The target is an antibiotic biosynthesis monooxygenase from Actinomycetota.

Target sequence: MHTVIVTLKAQPGKGQVIVDALAASLPDTRAYAGCKLVETYVDEDDPDTIILWEKWDERASQGTYMAWRGTQTPSPELAGALAAAPTFVHYTLKPGV
Starting binder, a nanobody: EVQLVESGGGLVQAGGSLRLSCAASGFISDRDQLYWYRQAPGKEREWVAAIIGERMKFYADSVKGRFTISRDNSKNTVYLQMNSLKPEDTAVYYCNVDPYESEDPDDDYWGQGTQVTVSS

Here is the predicted structure of the unmutated complex.
Amino acid sequence: MHTVIVTLKAQPGKGQVIVDALAASLPDTRAYAGCKLVETYVDEDDPDTIILWEKWDERASQGTYMAWRGTQTPSPELAGALAAAPTFVHYTLKPGV
Amino acid sequence: EVQLVESGGGLVQAGGSLRLSCAASGFISDRDQLYWYRQAPGKEREWVAAIIGERMKFYADSVKGRFTISRDNSKNTVYLQMNSLKPEDTAVYYCNVDPYESEDPDDDYWGQGTQVTVSS
Repeated sequence: MHTVIVTLKAQPGKGQVIVDALAASLPDTRAYAGCKLVETYVDEDDPDTIILWEKWDERASQGTYMAWRGTQTPSPELAGALAAAPTFVHYTLKPGV
Repeated sequence: EVQLVESGGGLVQAGGSLRLSCAASGFISDRDQLYWYRQAPGKEREWVAAIIGERMKFYADSVKGRFTISRDNSKNTVYLQMNSLKPEDTAVYYCNVDPYESEDPDDDYWGQGTQVTVSS
């Protein structure tokens, strides 16, 4: 099981635009081979900071998804609402901590 | 290790166009995150554009509709097409690669930059 945290920084006041665009696009992500979980979180102190908490069966599955996503036209609403480049951070689970 | 060399900068009149190139040594994959940043004198480095794959493109608000990021995997090169240039676009432009296969957060790569100067 592999974890990815994606951070999306919205332009001031556009956090909800990103959330709405994700609601439209994340069903396809959840259906992709190897995807086990995608959850969207909004920073309680900054509604323009959104993270995705992703679980994949393995890192390579998420990599294959990203290559496929790179061949698709992104949501204009999502792309238009960002203030910064999206970041992707890969994590190792530490069992028993 | 990836080495990055930017080119295509120069002096251009306002309203003009330039195309920046970023040639990478070594392989850049469809999963790598590729960026353009810029830094004007006395200012912090700011994000301009990002591309993941061929079609996942993102732009800073200040450049939307004027700049287009693209890549050519056969040439291992990232481009920034800059149209309708304004004096405020004057900066050193940097290419950045954040490799997907790296687990080290310090393992991203930067070029040395190319100067863009837009005269009024």

Every structure here is modelled, and every effect on binding is a computed estimate of the interface rather than a laboratory result.

The first mutant carries Ile52→Phe, in CDR2, the second of the binder's three variable loops. The starting sequence gives no trustworthy model of the complex, so we can't say what Ile52 touches. Relative to the starting sequence, the Ile52→Phe mutant is predicted to bind better, and it becomes the parent sequence. Phe52 now packs against the target's Pro86 and Phe88. A likely reason is that a flat aromatic ring suits this greasy patch.

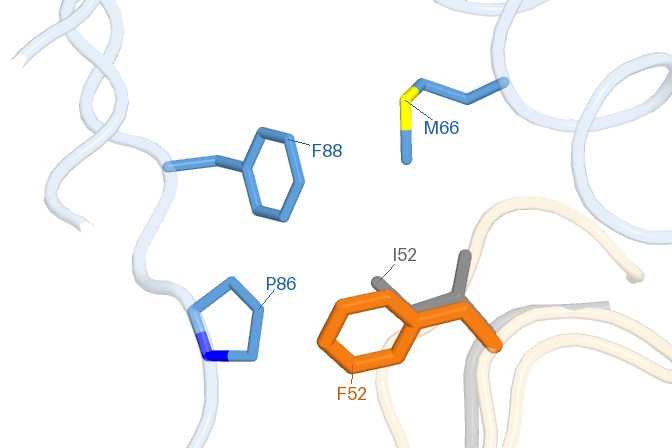
Ile52→Phe in close-up, with the old side chain in gray, the new one in orange and the target's Met66, Pro86 and Phe88 in blue. Throughout, dashed lines are the polar contacts of just the one model drawn; a bond that most other predictions lack is treated as absent in the text.

The next swap is Phe58→Leu, also in CDR2. In the parent sequence, Phe58 packs against the target's Ala79, Leu82 and Pro86. Here's what the swap does to this binder: it raises predicted affinity, so Leu58 is carried forward. Leu58 keeps all three contacts and adds Pro74, while the binder's Arg55 loses its packing on Gln72. Perhaps the smaller, still nonpolar side chain simply fits better among these residues.

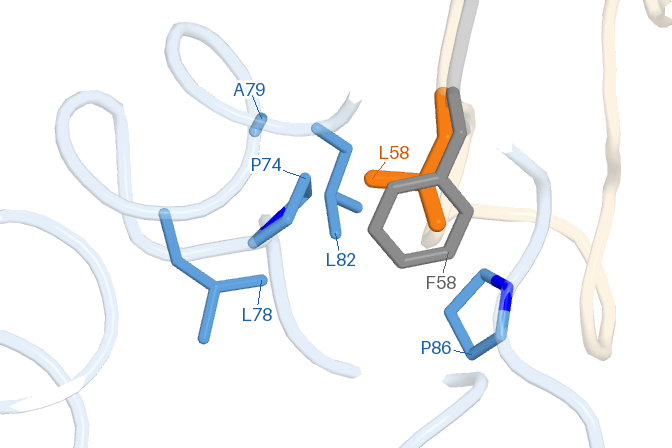
Phe58→Leu in close-up, with target residues Pro74, Leu78, Ala79, Leu82 and Pro86.

Now consider Gly53→Arg in CDR2. Gly53 has no side chain beyond a hydrogen, and it makes only slight contact with the target's Gly70. When Arg53 is introduced, the modelled complex with the target is far weaker, so the parent sequence keeps Gly53. The model no longer settles on a reliable arrangement, which leaves no new contacts to read. The probable problem is bulk: a long, charged side chain has to go where there was almost nothing.

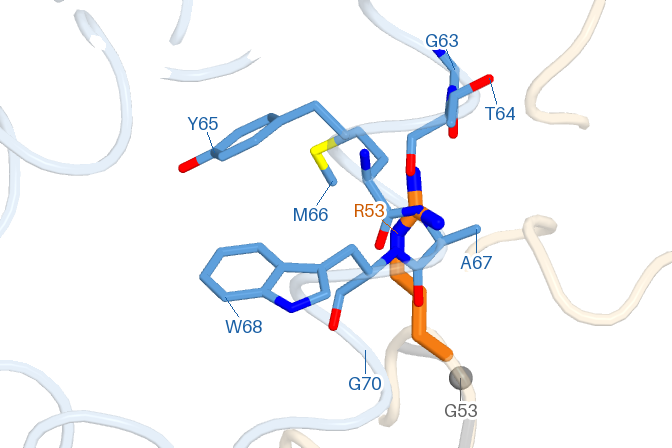
Gly53→Arg laid onto the earlier design's pose, with target residues Gly63, Thr64, Tyr65, Met66, Ala67, Trp68 and Gly70.

The next mutant has Met56→Asp, again in CDR2. Met56 packs against the target's Arg69 and Pro74. The Asp56 swap is predicted to render the binder much less sticky toward the target, and Met56 stays. Once more there is no dependable model of the mutant complex. You might expect a negative charge to welcome Arg69, but Asp is short and polar, and it probably can't replace the broad packing that Met provides.

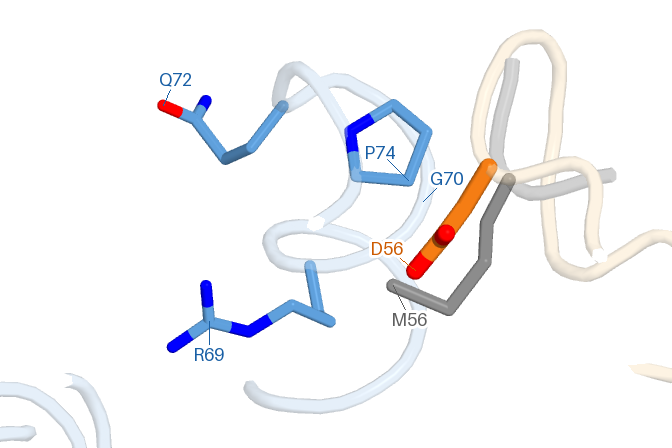
Met56→Asp in close-up, with target residues Arg69, Gly70, Gln72 and Pro74.

Back at position 52, the swap is Phe52→Leu. Phe52 is the ring packed on the target's Pro86 and Phe88. Judged against the parent sequence, the Leu52 mutant is expected to have greatly diminished binding to the target, so Phe52 remains. The model loses its confident placement of the binder. Leu is just as nonpolar as Phe, so greasiness alone is apparently not enough; the ring's size and aromatic character seem to matter.

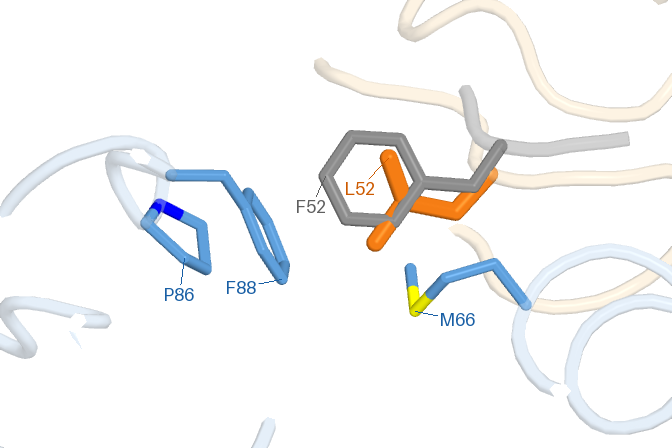
Phe52→Leu in close-up, with target residues Met66, Pro86 and Phe88.

Position 56 comes up again with Met56→Tyr. The outgoing Met56 packs on the target's Arg69 and Pro74. Met56→Tyr, when compared with the parent sequence, produces much tighter predicted binding, and Tyr56 joins the parent sequence. Tyr56 keeps both contacts, adds packing on Thr73, and forms a backbone-to-backbone hydrogen bond with Gln72. The broad aromatic side chain likely covers more of this mixed surface than Met does.

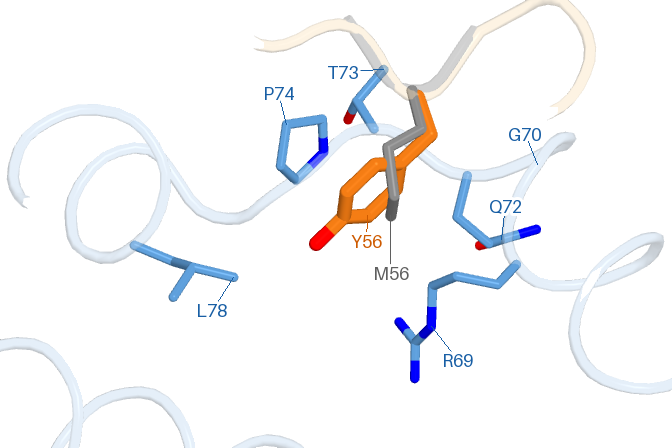
Met56→Tyr in close-up, with target residues Arg69, Gly70, Gln72, Thr73, Pro74 and Leu78.

We move to CDR3, the third variable loop, for Asp106→Asn. Asp106 has no steady contact with the target. Relative to the parent sequence, the Asn106 mutant is predicted to bind about the same, and it isn't carried forward. Asn106 makes no steady contact either, so removing the negative charge here seems to cost or gain little.

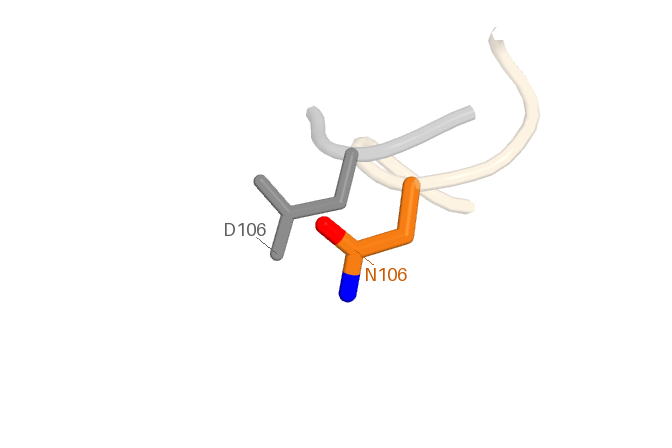
Asp106→Asn in close-up, with no target residue near enough to be drawn.

Also in CDR3 is Tyr100→Leu. Tyr100 is busy: its backbone hydrogen-bonds to the target's Arg59, and its side chain hydrogen-bonds to Gln62 and to the backbones of Arg59 and Gly63. It also packs on Arg59, Gln62, Gly63 and His90. Here's what the swap does to this binder: it lowers predicted affinity, so Tyr100 stays. Leu100 keeps the backbone hydrogen bond to Arg59 but packs only on His90, and the binder's Arg31 loses its hydrogen bond to the backbone of Gly63. Leu probably offers too little surface to make up for the ring.

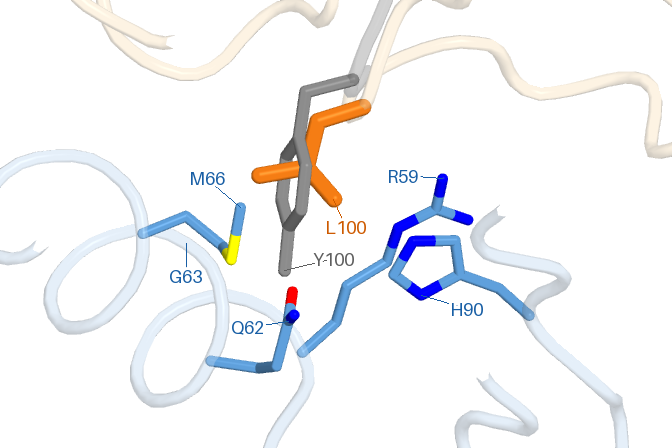
Tyr100→Leu in close-up, with target residues Arg59, Gln62, Gly63, Met66 and His90.

The next mutant tests Tyr56→Arg in CDR2. Tyr56 packs on the target's Arg69, Thr73 and Pro74 and shares the backbone hydrogen bond with Gln72. When Arg56 is introduced, the predicted complex with the target is far weaker, and Tyr56 is retained. No reliable pose survives to show what Arg56 does. One plausible cause is repulsion, since the swap puts a positive charge beside the target's own Arg69.

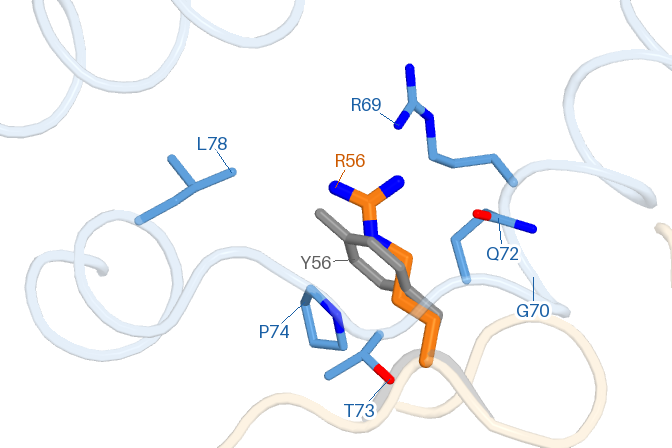
Tyr56→Arg in close-up, with target residues Arg69, Gly70, Gln72, Thr73, Pro74 and Leu78.

Two swaps now come together in CDR3: Tyr100→Phe and Asp106→Asn. Tyr100 has the rich set of contacts just described around Arg59, Gln62, Gly63 and His90, while Asp106 has none that is steady. The pair is predicted to render the binder stickier toward the target, and both swaps enter the parent sequence. Phe100 keeps its backbone hydrogen bond to Arg59 and packs on Arg59 and Gly63, but the side-chain hydrogen bonds are gone. Asn106 now packs on His90 and hydrogen-bonds to its backbone. Elsewhere in the binder, Tyr35 gains a hydrogen bond to the backbone of Pro86, Pro105 packs on Arg59, and Arg31 loses its hydrogen bond to the backbone of Gly63. Asn106 alone made little difference earlier, and Phe100 alone is untested, so the credit can't be divided.

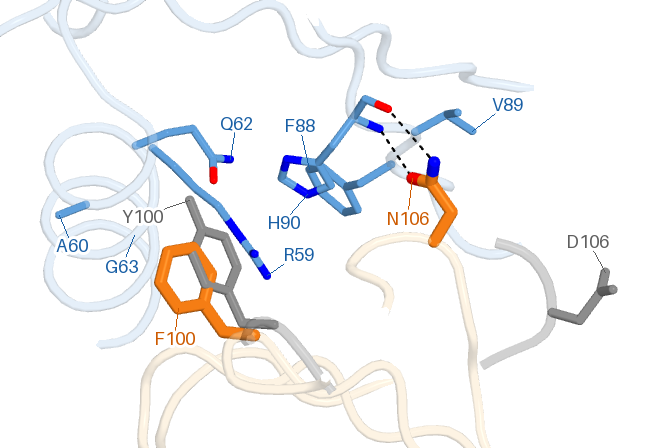
Tyr100→Phe and Asp106→Asn in close-up, with target residues Arg59, Ala60, Gln62, Gly63, Phe88, Val89 and His90.

Ser102→Asn is another CDR3 swap. Ser102 only grazes the target's Arg59. Judged against the parent sequence, the Asn102 mutant is expected to show essentially no change in binding to the target, and Ser102 stays. Asn102 also just grazes Arg59. Nearby, Phe100 gains packing on His90, while Pro105 loses Arg59 and Asn106 loses its hydrogen bond to the backbone of His90. These small gains and losses may roughly cancel.

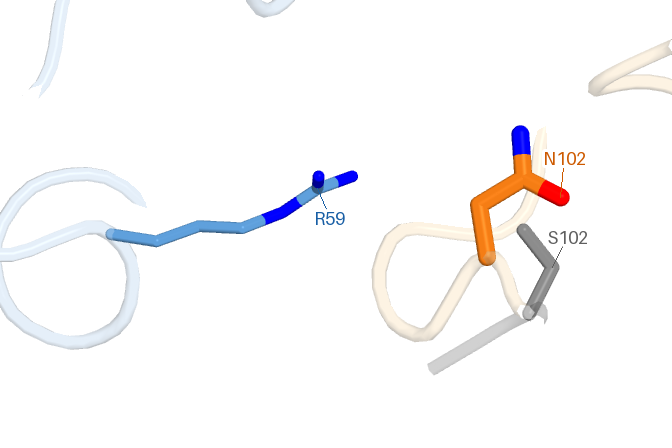
Ser102→Asn in close-up, with target residue Arg59.

Another double mutant combines Arg31→Ile in CDR1, the first variable loop, with Tyr56→Met in CDR2. Arg31 packs on the target's Gly63 and hydrogen-bonds to Thr64; Tyr56 has its packing on Arg69, Thr73 and Pro74 plus the backbone hydrogen bond with Gln72. The two swaps, when compared with the parent sequence, produce much looser predicted binding, and neither is kept. Ile31 packs on Gly63 and Ala67 but gives up the hydrogen bond. Met56 keeps Arg69 and Pro74 but loses Thr73 and the bond with Gln72. The earlier gain from Met56→Tyr suggests that position 56 contributes to the loss, but the share due to Ile31 is unknown.

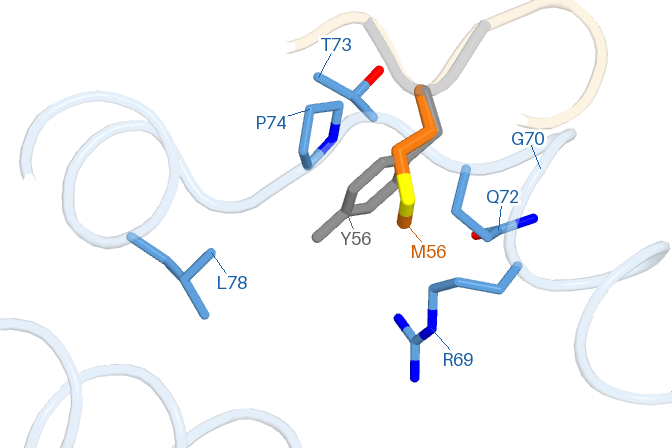
Tyr56→Met in close-up, with target residues Arg69, Gly70, Gln72, Thr73, Pro74 and Leu78.

In CDR3, the next swap is Pro99→Leu. Pro99 makes only slight contact with the target's Arg59. Relative to the parent sequence, the Leu99 mutant is predicted to bind better, and Leu99 is carried forward. Yet Leu99 has no steady contact with the target at all, so the contacts don't explain the gain.

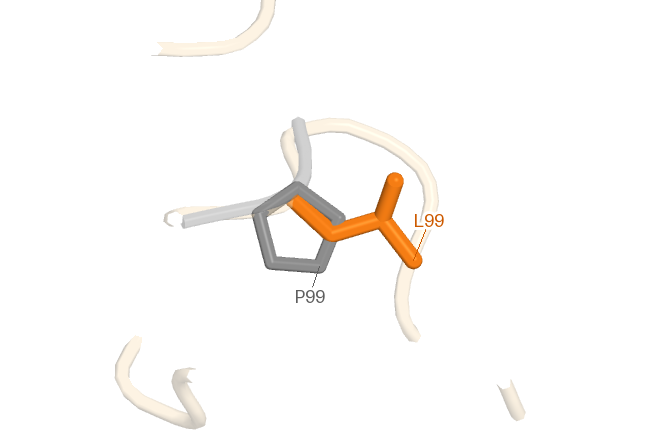
Pro99→Leu in close-up, with no target residue near enough to be drawn.

Gln33→Lys takes us to CDR1. Gln33 packs on the target's Met66 and Phe88. Here's what the swap does to this binder: it leaves predicted affinity about unchanged, so Gln33 stays. Lys33 keeps Phe88 but loses Met66, while Asn106 gains packing on His90. That gain may offset the loss.

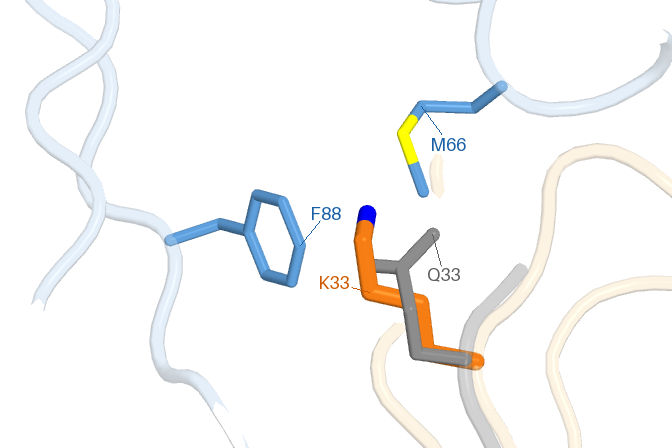
Gln33→Lys in close-up, with target residues Met66 and Phe88.

Arg55→Asn is in CDR2. Arg55 shares a backbone-to-backbone hydrogen bond with the target's Gly70, while its side chain hydrogen-bonds to the backbone of Thr71 and packs on Thr71. When Asn55 is introduced, the modelled complex with the target is about as strong as before, and Arg55 remains. Asn55 makes every one of those contacts. Here a shorter polar side chain seems to do the same job without the charge.

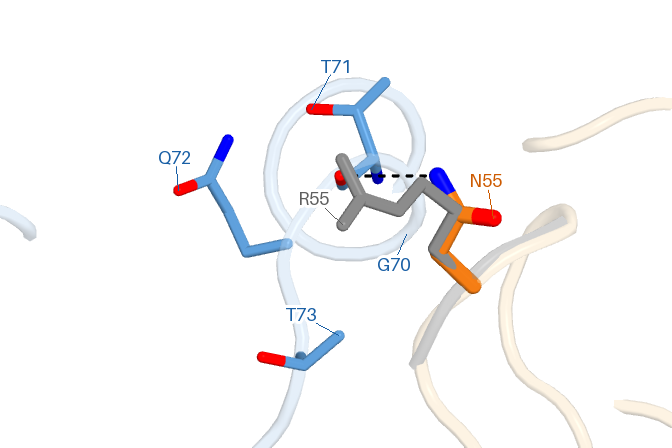
Arg55→Asn in close-up, with target residues Gly70, Thr71, Gln72 and Thr73.

Tyr56→Arg returns, now in the updated parent sequence. Tyr56 packs on the target's Arg69, Gly70, Thr73 and Pro74 and keeps its backbone hydrogen bond with Gln72. The swap is predicted to render the binder less sticky toward the target, so Tyr56 holds its place. This time the contacts can be read: Arg56 packs on Arg69 and Pro74 only, and the bond with Gln72 disappears. Asp30 also loses Ala67, and Tyr35 loses its hydrogen bond to the backbone of Pro86, though Asn106 gains packing on His90. The result again fits a poor match between Arg56 and the positively charged Arg69.

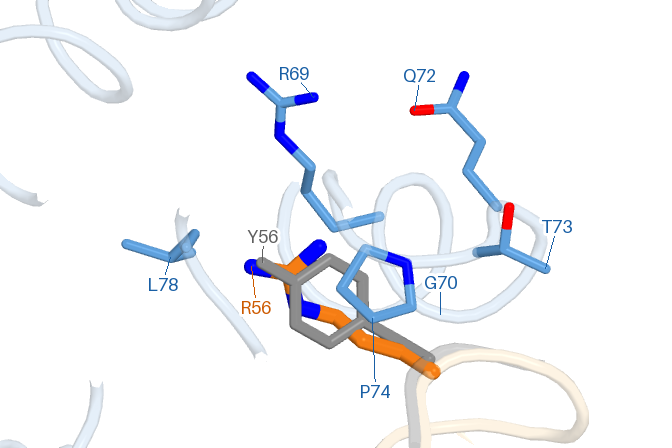
Tyr56→Arg in the updated parent sequence, with target residues Arg69, Gly70, Gln72, Thr73, Pro74 and Leu78.

The next mutant has Asp108→Thr in CDR3. Asp108 has no steady contact with the target. Judged against the parent sequence, the Thr108 mutant is expected to have improved binding to the target, and the swap is kept. Thr108 makes no steady contact either, and Tyr35 loses its hydrogen bond to the backbone of Pro86. Nothing in the contacts accounts for the improvement.

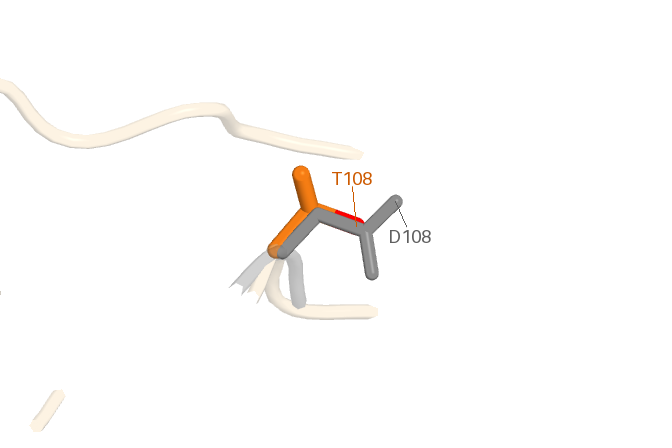
Asp108→Thr in close-up, with no target residue near enough to be drawn.

That completes the series, and the Asp108→Thr mutant is the overall best, with predicted binding far better than that of the starting sequence.

Final binder: EVQLVESGGGLVQAGGSLRLSCAASGFISDRDQLYWYRQAPGKEREWVAAIFGERYKLYADSVKGRFTISRDNSKNTVYLQMNSLKPEDTAVYYCNVDLFESEDPNDTYWGQGTQVTVSS

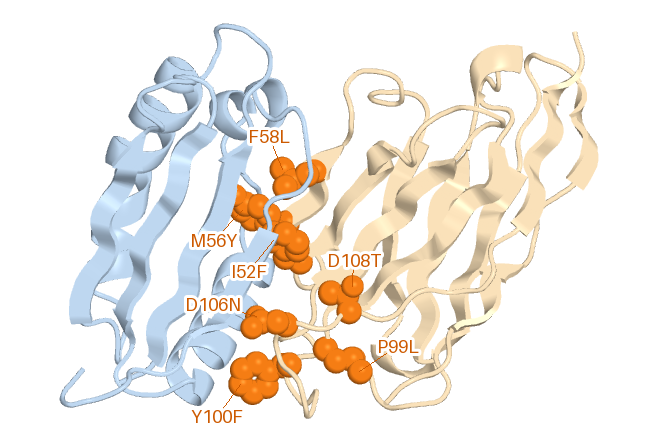
The whole final complex, with the target in pale blue, the binder in pale orange and the side chains that differ from the start as orange spheres.

So what does this target want from a binder? The predictions favor a CDR2 that covers a largely nonpolar surface. Position 52 wants an aromatic Phe against Met66, Pro86 and Phe88; Leu is no substitute. Position 58 favors Leu over the larger Phe, among Pro74, Ala79, Leu82 and Pro86. Position 56 favors Tyr, which packs on Arg69, Thr73 and Pro74 and pairs with Gln72 through the backbone. Met is a weaker choice there, and Asp and Arg are best avoided. Keep position 53 small, since Arg fares badly. Position 55 tolerates Arg or Asn, both of which reach Thr71.

In CDR3, position 100 favors an aromatic side chain near Arg59 and Gly63 over Leu. Phe100 and Asn106 work well together, with Asn106 reaching His90, but their separate contributions remain uncertain. Leu99 and Thr108 are also favored, for reasons the contacts don't show. Positions 33 and 102 look tolerant of the swaps tried, and position 31 remains unresolved because its only swap came with another. Trp47, in the framework that supports the loops, packs on Ala83, Ala84 and Ala85; it was never varied, so its importance is untested.